# Side-chain swaps in a nanobody against an AAA domain-containing protein

The starting design is a nanobody (VHH) modelled against an AAA domain-containing protein from Lewinellaceae, possibly a single domain of it. All structures and outcomes here are computed predictions, not laboratory measurements.

Target sequence: MNFILIFGPPAVGKMTVGKALAAKTGYKLMHNHVSLELANRFFDFGTDPFRKIDRLVRFGVFEVVADSDLPGFIFTFCWAMGLPEDRKYVDQIVKIFTDAGAKVHYVELTASQATRLKRNRHPDRLAEKPSKRNIAHSEKCLLSDDENYRENTLPGEMPERKIFKINNESLTADEVADLVMGHYGFPADV

Starting nanobody: EVQLVESGGGQVETGGSLRLSCQASGSSFPIYAMAWFRQRPGKEREFVATINEDGDATTYGSSVKGRFTISRDNAKSTVYLQMNSLKPEDTAVYYCYANWDGSHSWGQGTQVTVSS

Numbering runs sequentially along each chain, without an antibody scheme.

The nanobody covers a target strand (Phe164 to Asn167), the following loop and a helix. Its CDR3 lies along the strand, where Asn99 and Gly102 make hydrogen bonds to the backbone, while Ala33 of CDR1 rests on target Phe164. In CDR2, Asn52 and Thr59 hydrogen-bond to the backbone at the helix's far end. Binder Thr50, Tyr97 and Trp106 together cover target Leu171 and Leu179. The framework also supplies Phe37 and Phe47, which lie against the helix, and Arg45, which forms a salt bridge with target Glu175.

Each step makes one swap in the nanobody and compares it with the parent sequence, the best design up to that point.

## Step 1: His104Glu

His104, in CDR3, lies against target Asn167. With glutamate in its place, computed binding goes up sharply, and the variant becomes the parent sequence.

Glu104 hydrogen-bonds to target Ser170, and binder Tyr32 gains a contact with target Phe164. A carboxylate is a natural partner for a serine hydroxyl, but the gain may owe more to removing a poorly suited histidine than to that bond.

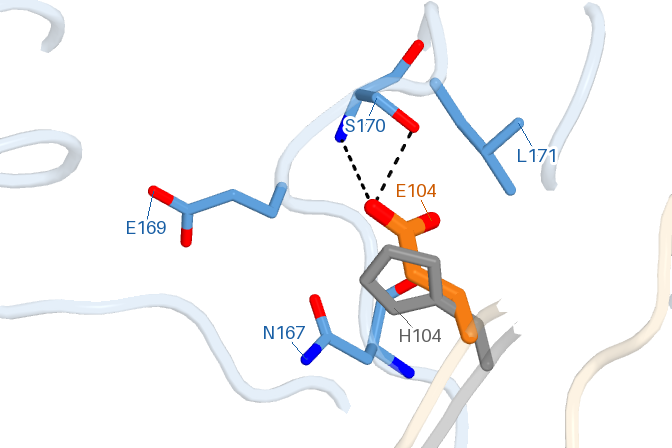
His104Glu, with the old side chain in gray, the new one in orange, and target Asn167, Glu169, Ser170 and Leu171 in blue. The close-ups each come from a single predicted structure, whose polar contacts are dashed; the text follows the consensus of the predictions, so the two can differ.

## Step 2: Tyr32Gln

In CDR1, Tyr32 now rests on target Phe164. The glutamine variant is predicted to bind better, so this swap is also carried forward.

Gln32 keeps the Phe164 contact and adds a hydrogen bond to the backbone of target Ile163. Its flexible chain probably lets it lie against the ring while its amide reaches a polar partner.

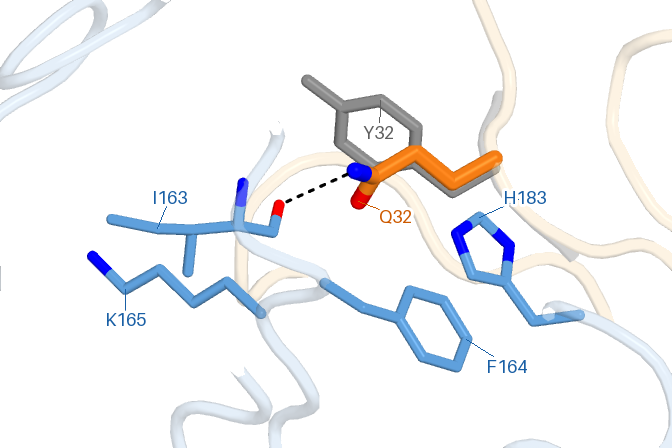
Tyr32Gln beside target Ile163, Phe164, Lys165 and His183.

## Step 3: Asn99Leu

Asn99 of CDR3 hydrogen-bonds to the backbone of target Lys165. Leucine lowers computed binding and is not kept.

Leu99 nestles against target Phe164 and Ile166, but its side chain cannot form hydrogen bonds. The nonpolar contact apparently fails to compensate for leaving a backbone group without its partner.

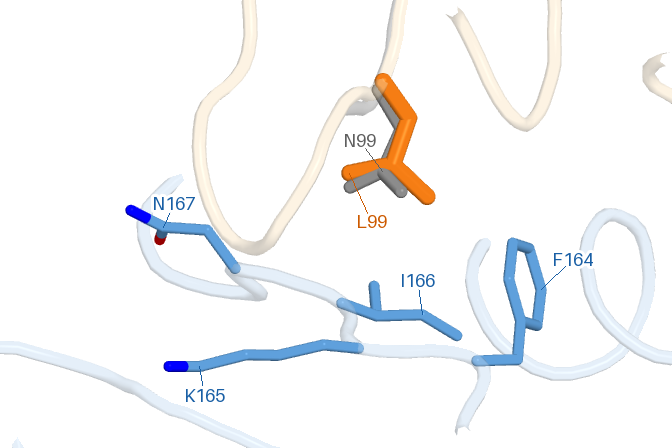
Asn99Leu with target residues Phe164 to Asn167.

## Step 4: Asn99Asp

The same asparagine, bonded to the target's Lys165 backbone, is replaced by aspartate, which has nearly the same shape. This variant is predicted to bind much worse, and Asn99 stays.

Asp99 only grazes the strand. Asparagine can donate a hydrogen bond to a backbone carbonyl, whereas charged aspartate and leucine cannot. That may explain both losses, with the cost of partly burying a charge making this one larger.

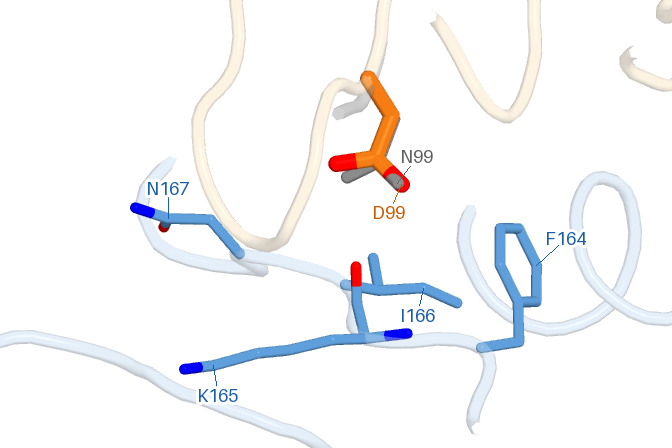
Asn99Asp against the target strand from Phe164 to Asn167.

## Step 5: Glu104Tyr

Glu104, which hydrogen-bonds to target Ser170, gives way to tyrosine. Computed binding hardly moves, so the parent sequence stands.

Tyr104 leans on target Asn167, as histidine did, without the bond to Ser170. Neither that bond nor the negative charge seems essential.

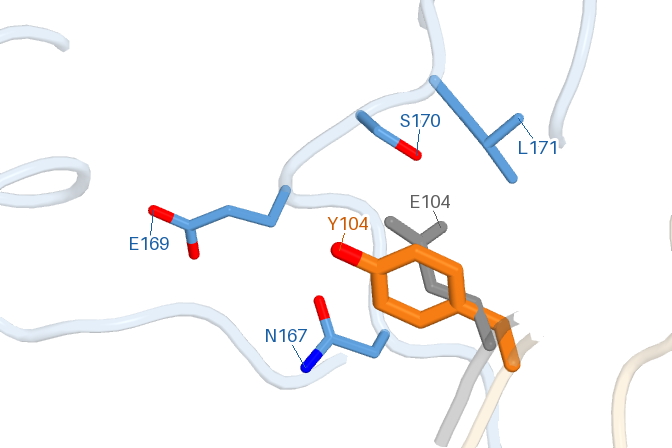
Glu104Tyr near target Asn167, Glu169, Ser170 and Leu171.

## Step 6: Asn52Tyr

Asn52, in CDR2, sits against target His183 and hydrogen-bonds to its backbone. On changing it to tyrosine, computed binding goes down steeply, and the swap is dropped.

The model cannot place this variant on the target with confidence, so no new contacts can be described. A plausible cause is that the large ring does not fit where a short amide approaches the helix backbone.

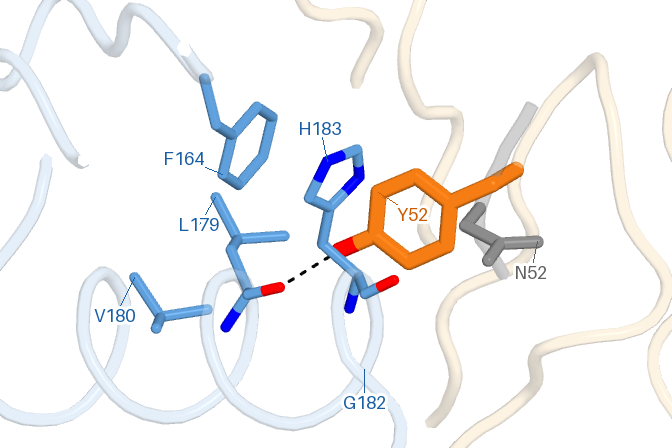
Asn52Tyr with target Phe164, Leu179, Val180, Gly182 and His183.

## Step 7: Gly102Leu

Gly102 of CDR3 uses its backbone to hydrogen-bond with the backbone of target Lys165 and with Asn167. The leucine variant is predicted to bind about as well as the parent sequence, which is retained.

Leu102 touches target Glu108, Thr110, Asn152 and Lys165, keeping the Asn167 bond but losing the backbone pairing. Target Lys165 instead gains a hydrogen bond from binder Gln32 and a salt bridge with binder Asp101. Binder Phe29 reaches target Pro155, while binder Thr59 loses a contact with target Met181. These gains and losses may simply cancel.

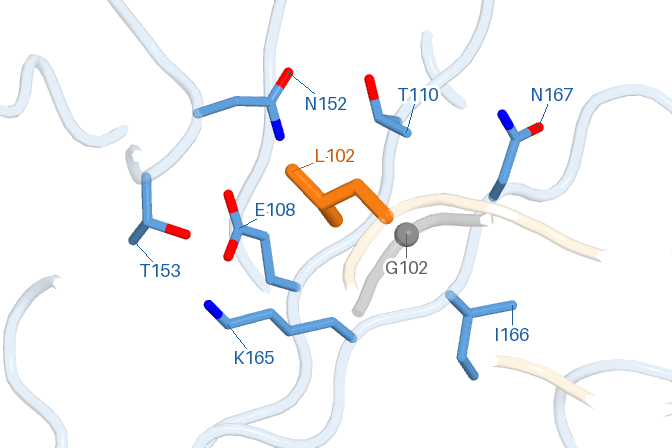
Gly102Leu among target Glu108, Thr110, Asn152, Lys165 and Asn167.

## Step 8: Glu104Ser

Serine shortens the side chain that reaches from position 104 to target Ser170. Computed binding is essentially unchanged, and glutamate remains.

Ser104 makes no lasting contact with the target. Binder Gly102 also loses its bond to target Asn167, while binder Thr50 picks up target Gly182. Since even a noncontacting residue serves here, the gain in step 1 probably came mainly from losing histidine.

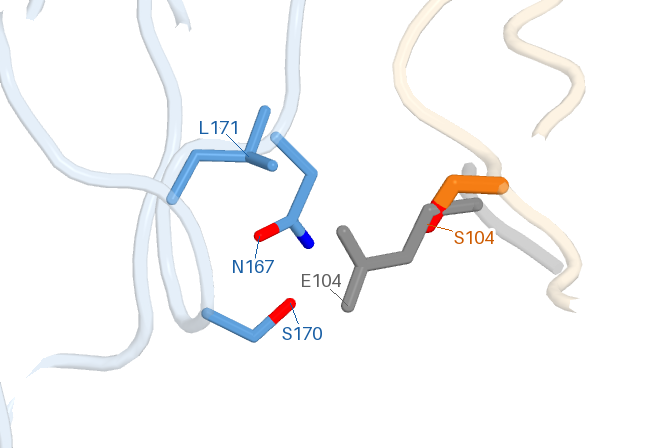
Glu104Ser shown with target Asn167, Ser170 and Leu171.

## Step 9: Ala35Gly

Ala35, at the end of CDR1, just brushes target Leu179. Without its methyl group the nanobody is predicted to bind worse, so alanine is kept.

Gly35 has no persistent target contact, although binder Thr50 again meets target Gly182. So light a contact hardly explains the loss. Glycine may leave a small cavity or loosen the nanobody's own structure.

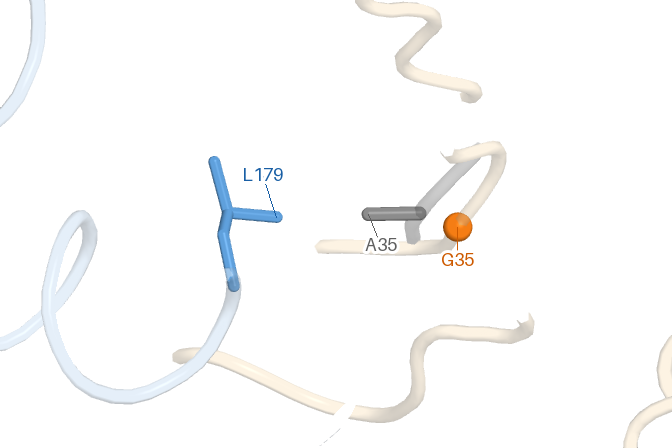
Ala35Gly opposite target Leu179.

## Step 10: Glu53Asp

Glu53, in CDR2, has no regular partner on the target. Shortening it to aspartate leaves computed binding level, and the swap is not adopted.

Asp53 skims target His183, and contacts appear from binder Phe29 to target Pro155 and from binder Thr50 to target Gly182. With the charge preserved at a peripheral position, little of importance seems to change.

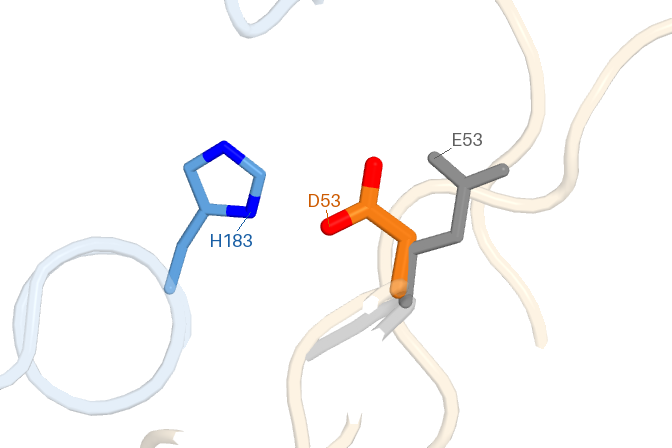
Glu53Asp next to target His183.

## Step 11: Ala57Pro

Ala57 of CDR2 lightly touches target Gly182 to Gly185, where the helix ends. Computed binding goes down with proline, leaving the parent sequence in place.

Pro57 rests on target Gly185. Binder Thr50 gains target Gly182, and binder Thr59 loses target Met181, but both shifts have occurred before without penalty. More likely, proline's rigid ring and missing backbone NH disturb CDR2.

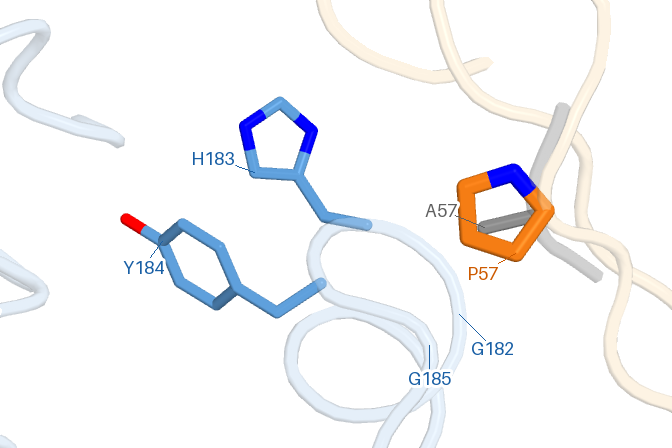
Ala57Pro beside target Gly182, His183, Tyr184 and Gly185.

## Step 12: Ala57Phe

Phenylalanine now replaces the same alanine, which skirts the end of the target helix. There is no appreciable change in computed binding, and Ala57 stays.

Phe57 lies against target Tyr184 and Gly185, and binder Thr59 again loses target Met181. There is room for a large ring, which suggests that proline's problem is backbone geometry rather than size.

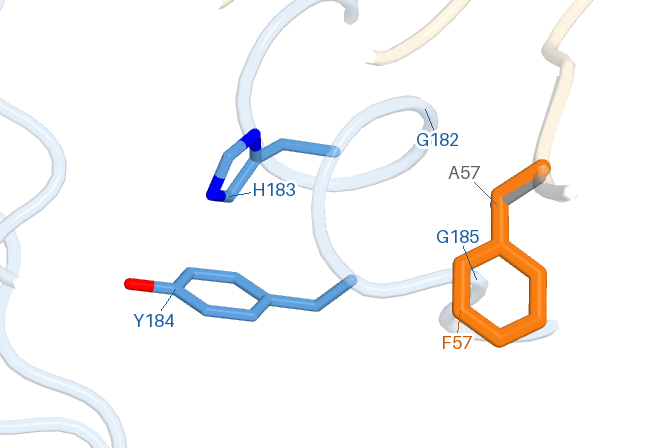
Ala57Phe at target residues Gly182 to Gly185.

## Step 13: Thr59Tyr

Thr59, in CDR2, contacts target Met181 and hydrogen-bonds to the backbone of Gly182. With tyrosine, the nanobody is predicted to bind better, and this becomes the new parent sequence.

Tyr59 gives up the hydrogen bond but lies across target Asp178 and Met181, one helical turn apart. Methionine packs well against aromatic rings, and the broader contact probably outweighs the lost bond.

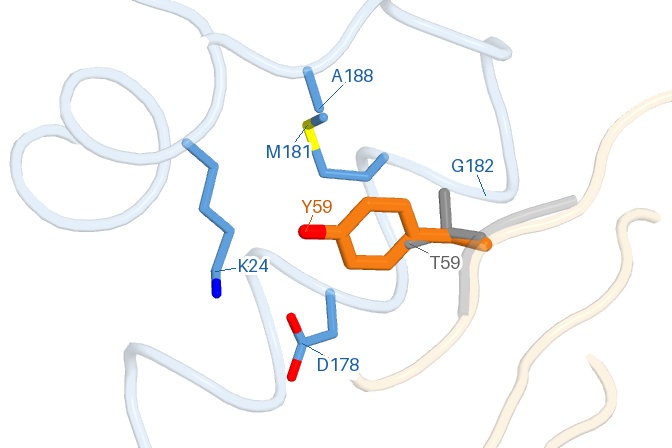
Thr59Tyr with target Lys24, Asp178, Met181, Gly182 and Ala188.

## Step 14: Asp101Ile

Asp101 of CDR3 makes only glancing contact with target Pro155 and Lys165. Computed binding holds steady with isoleucine, so aspartate is retained.

Ile101 merely brushes Lys165. That a charged and a nonpolar residue fare alike suggests this position contributes little to the interface.

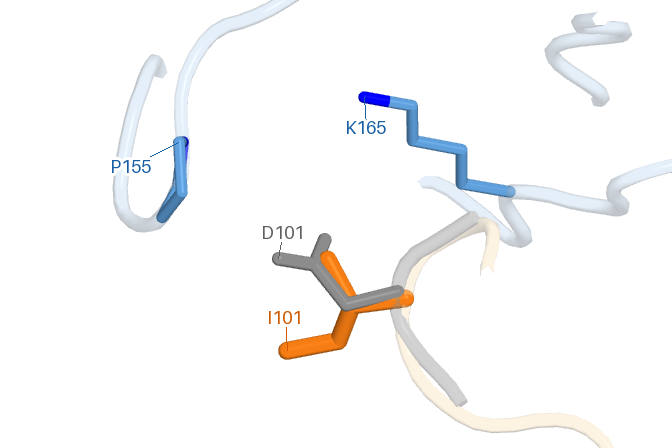
Asp101Ile near target Pro155 and Lys165.

## Step 15: Glu104Asn

Asparagine replaces Glu104, the hydrogen-bond partner of target Ser170. The two versions are predicted to bind similarly, and the parent sequence continues.

Asn104 bonds to the backbone of target Asn167, while binder Gly102 loses its own bond to that residue. Glutamate, tyrosine, serine and asparagine are thus comparable here despite their different contacts. Those contacts do not explain why histidine fares poorly.

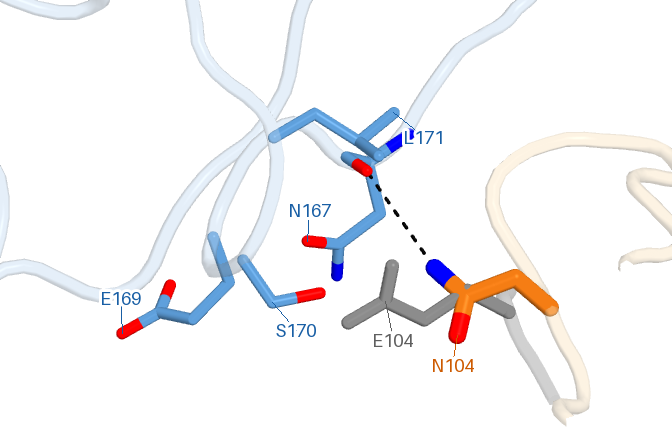
Glu104Asn alongside target Asn167, Glu169, Ser170 and Leu171.

## Step 16: Ala57Asp

This swap puts a negative charge in place of Ala57, in light contact with target Gly182 to Gly185. It makes no real difference to computed binding and is set aside.

Like phenylalanine, Asp57 meets target Tyr184 and Gly185. The site is probably open enough for the carboxylate to stay hydrated.

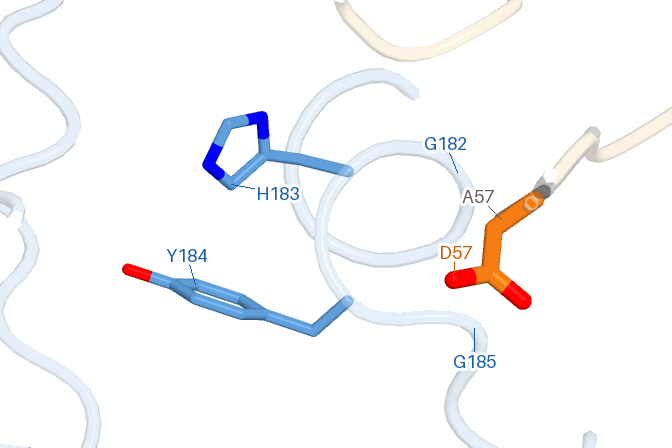
Ala57Asp by target Gly182, His183, Tyr184 and Gly185.

## Step 17: Ala57Gly

Glycine removes the methyl group of Ala57, which grazes the end of the target helix. Computed binding stays much the same, and alanine is kept.

Gly57 retains only a faint contact with target Gly182. Of the residues tried here, only proline carries a penalty, again pointing to the backbone rather than side-chain contacts.

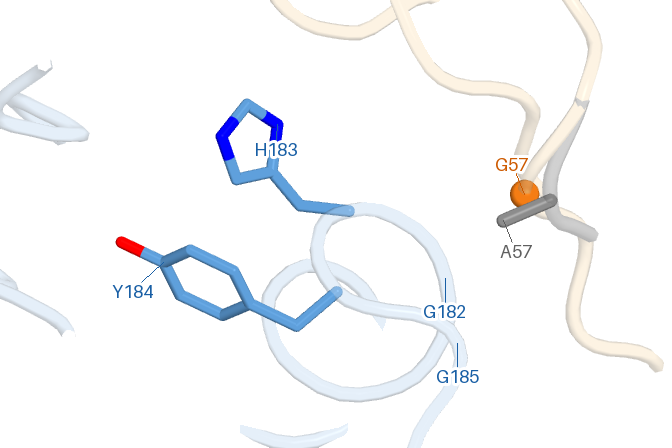
Ala57Gly facing target residues Gly182 to Gly185.

## The resulting design

The best design is Tyr32Gln/Thr59Tyr/His104Glu. It is predicted to bind much better than the starting nanobody, and its interface is modelled with confidence.

Final nanobody: EVQLVESGGGQVETGGSLRLSCQASGSSFPIQAMAWFRQRPGKEREFVATINEDGDATYYGSSVKGRFTISRDNAKSTVYLQMNSLKPEDTAVYYCYANWDGSESWGQGTQVTVSS

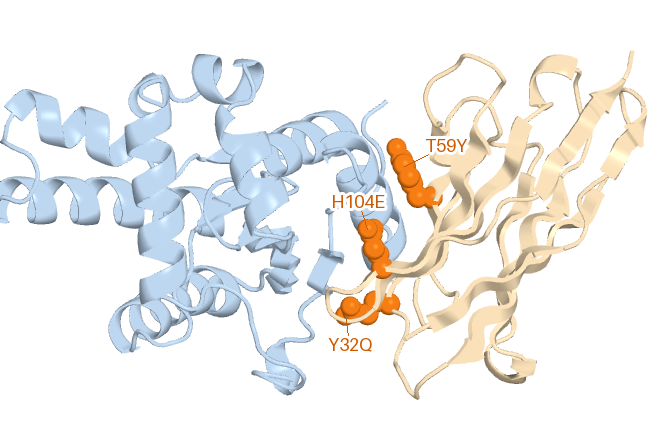
The whole final complex, with the target in pale blue, the nanobody in pale orange and the side chains that differ from the start as orange spheres.

## What this target wants from a binder

The predictions favor small amides where the binder meets target backbone: Asn99 at the Lys165 to Asn167 strand, and Asn52 at His183. They also favor glutamine at binder position 32, which reaches both target Ile163 and Phe164, and tyrosine at 59, which spans target Asp178 and Met181.

Binder Ala33, Phe37, Arg45, Phe47, Thr50, Tyr97 and Trp106 keep their starting contacts, including the cover over target Leu171 and Leu179 and the salt bridge to Glu175. None was swapped, so their individual worth is untested.

Binder positions 57 and 104 accept varied side chains, and 53, 101 and 102 each tolerate the one alternative tried, but extra contacts at these sites bring no further predicted gain. The residues the predictions disfavor are histidine at 104, leucine and especially aspartate at 99, tyrosine at 52, glycine at 35 and proline at 57.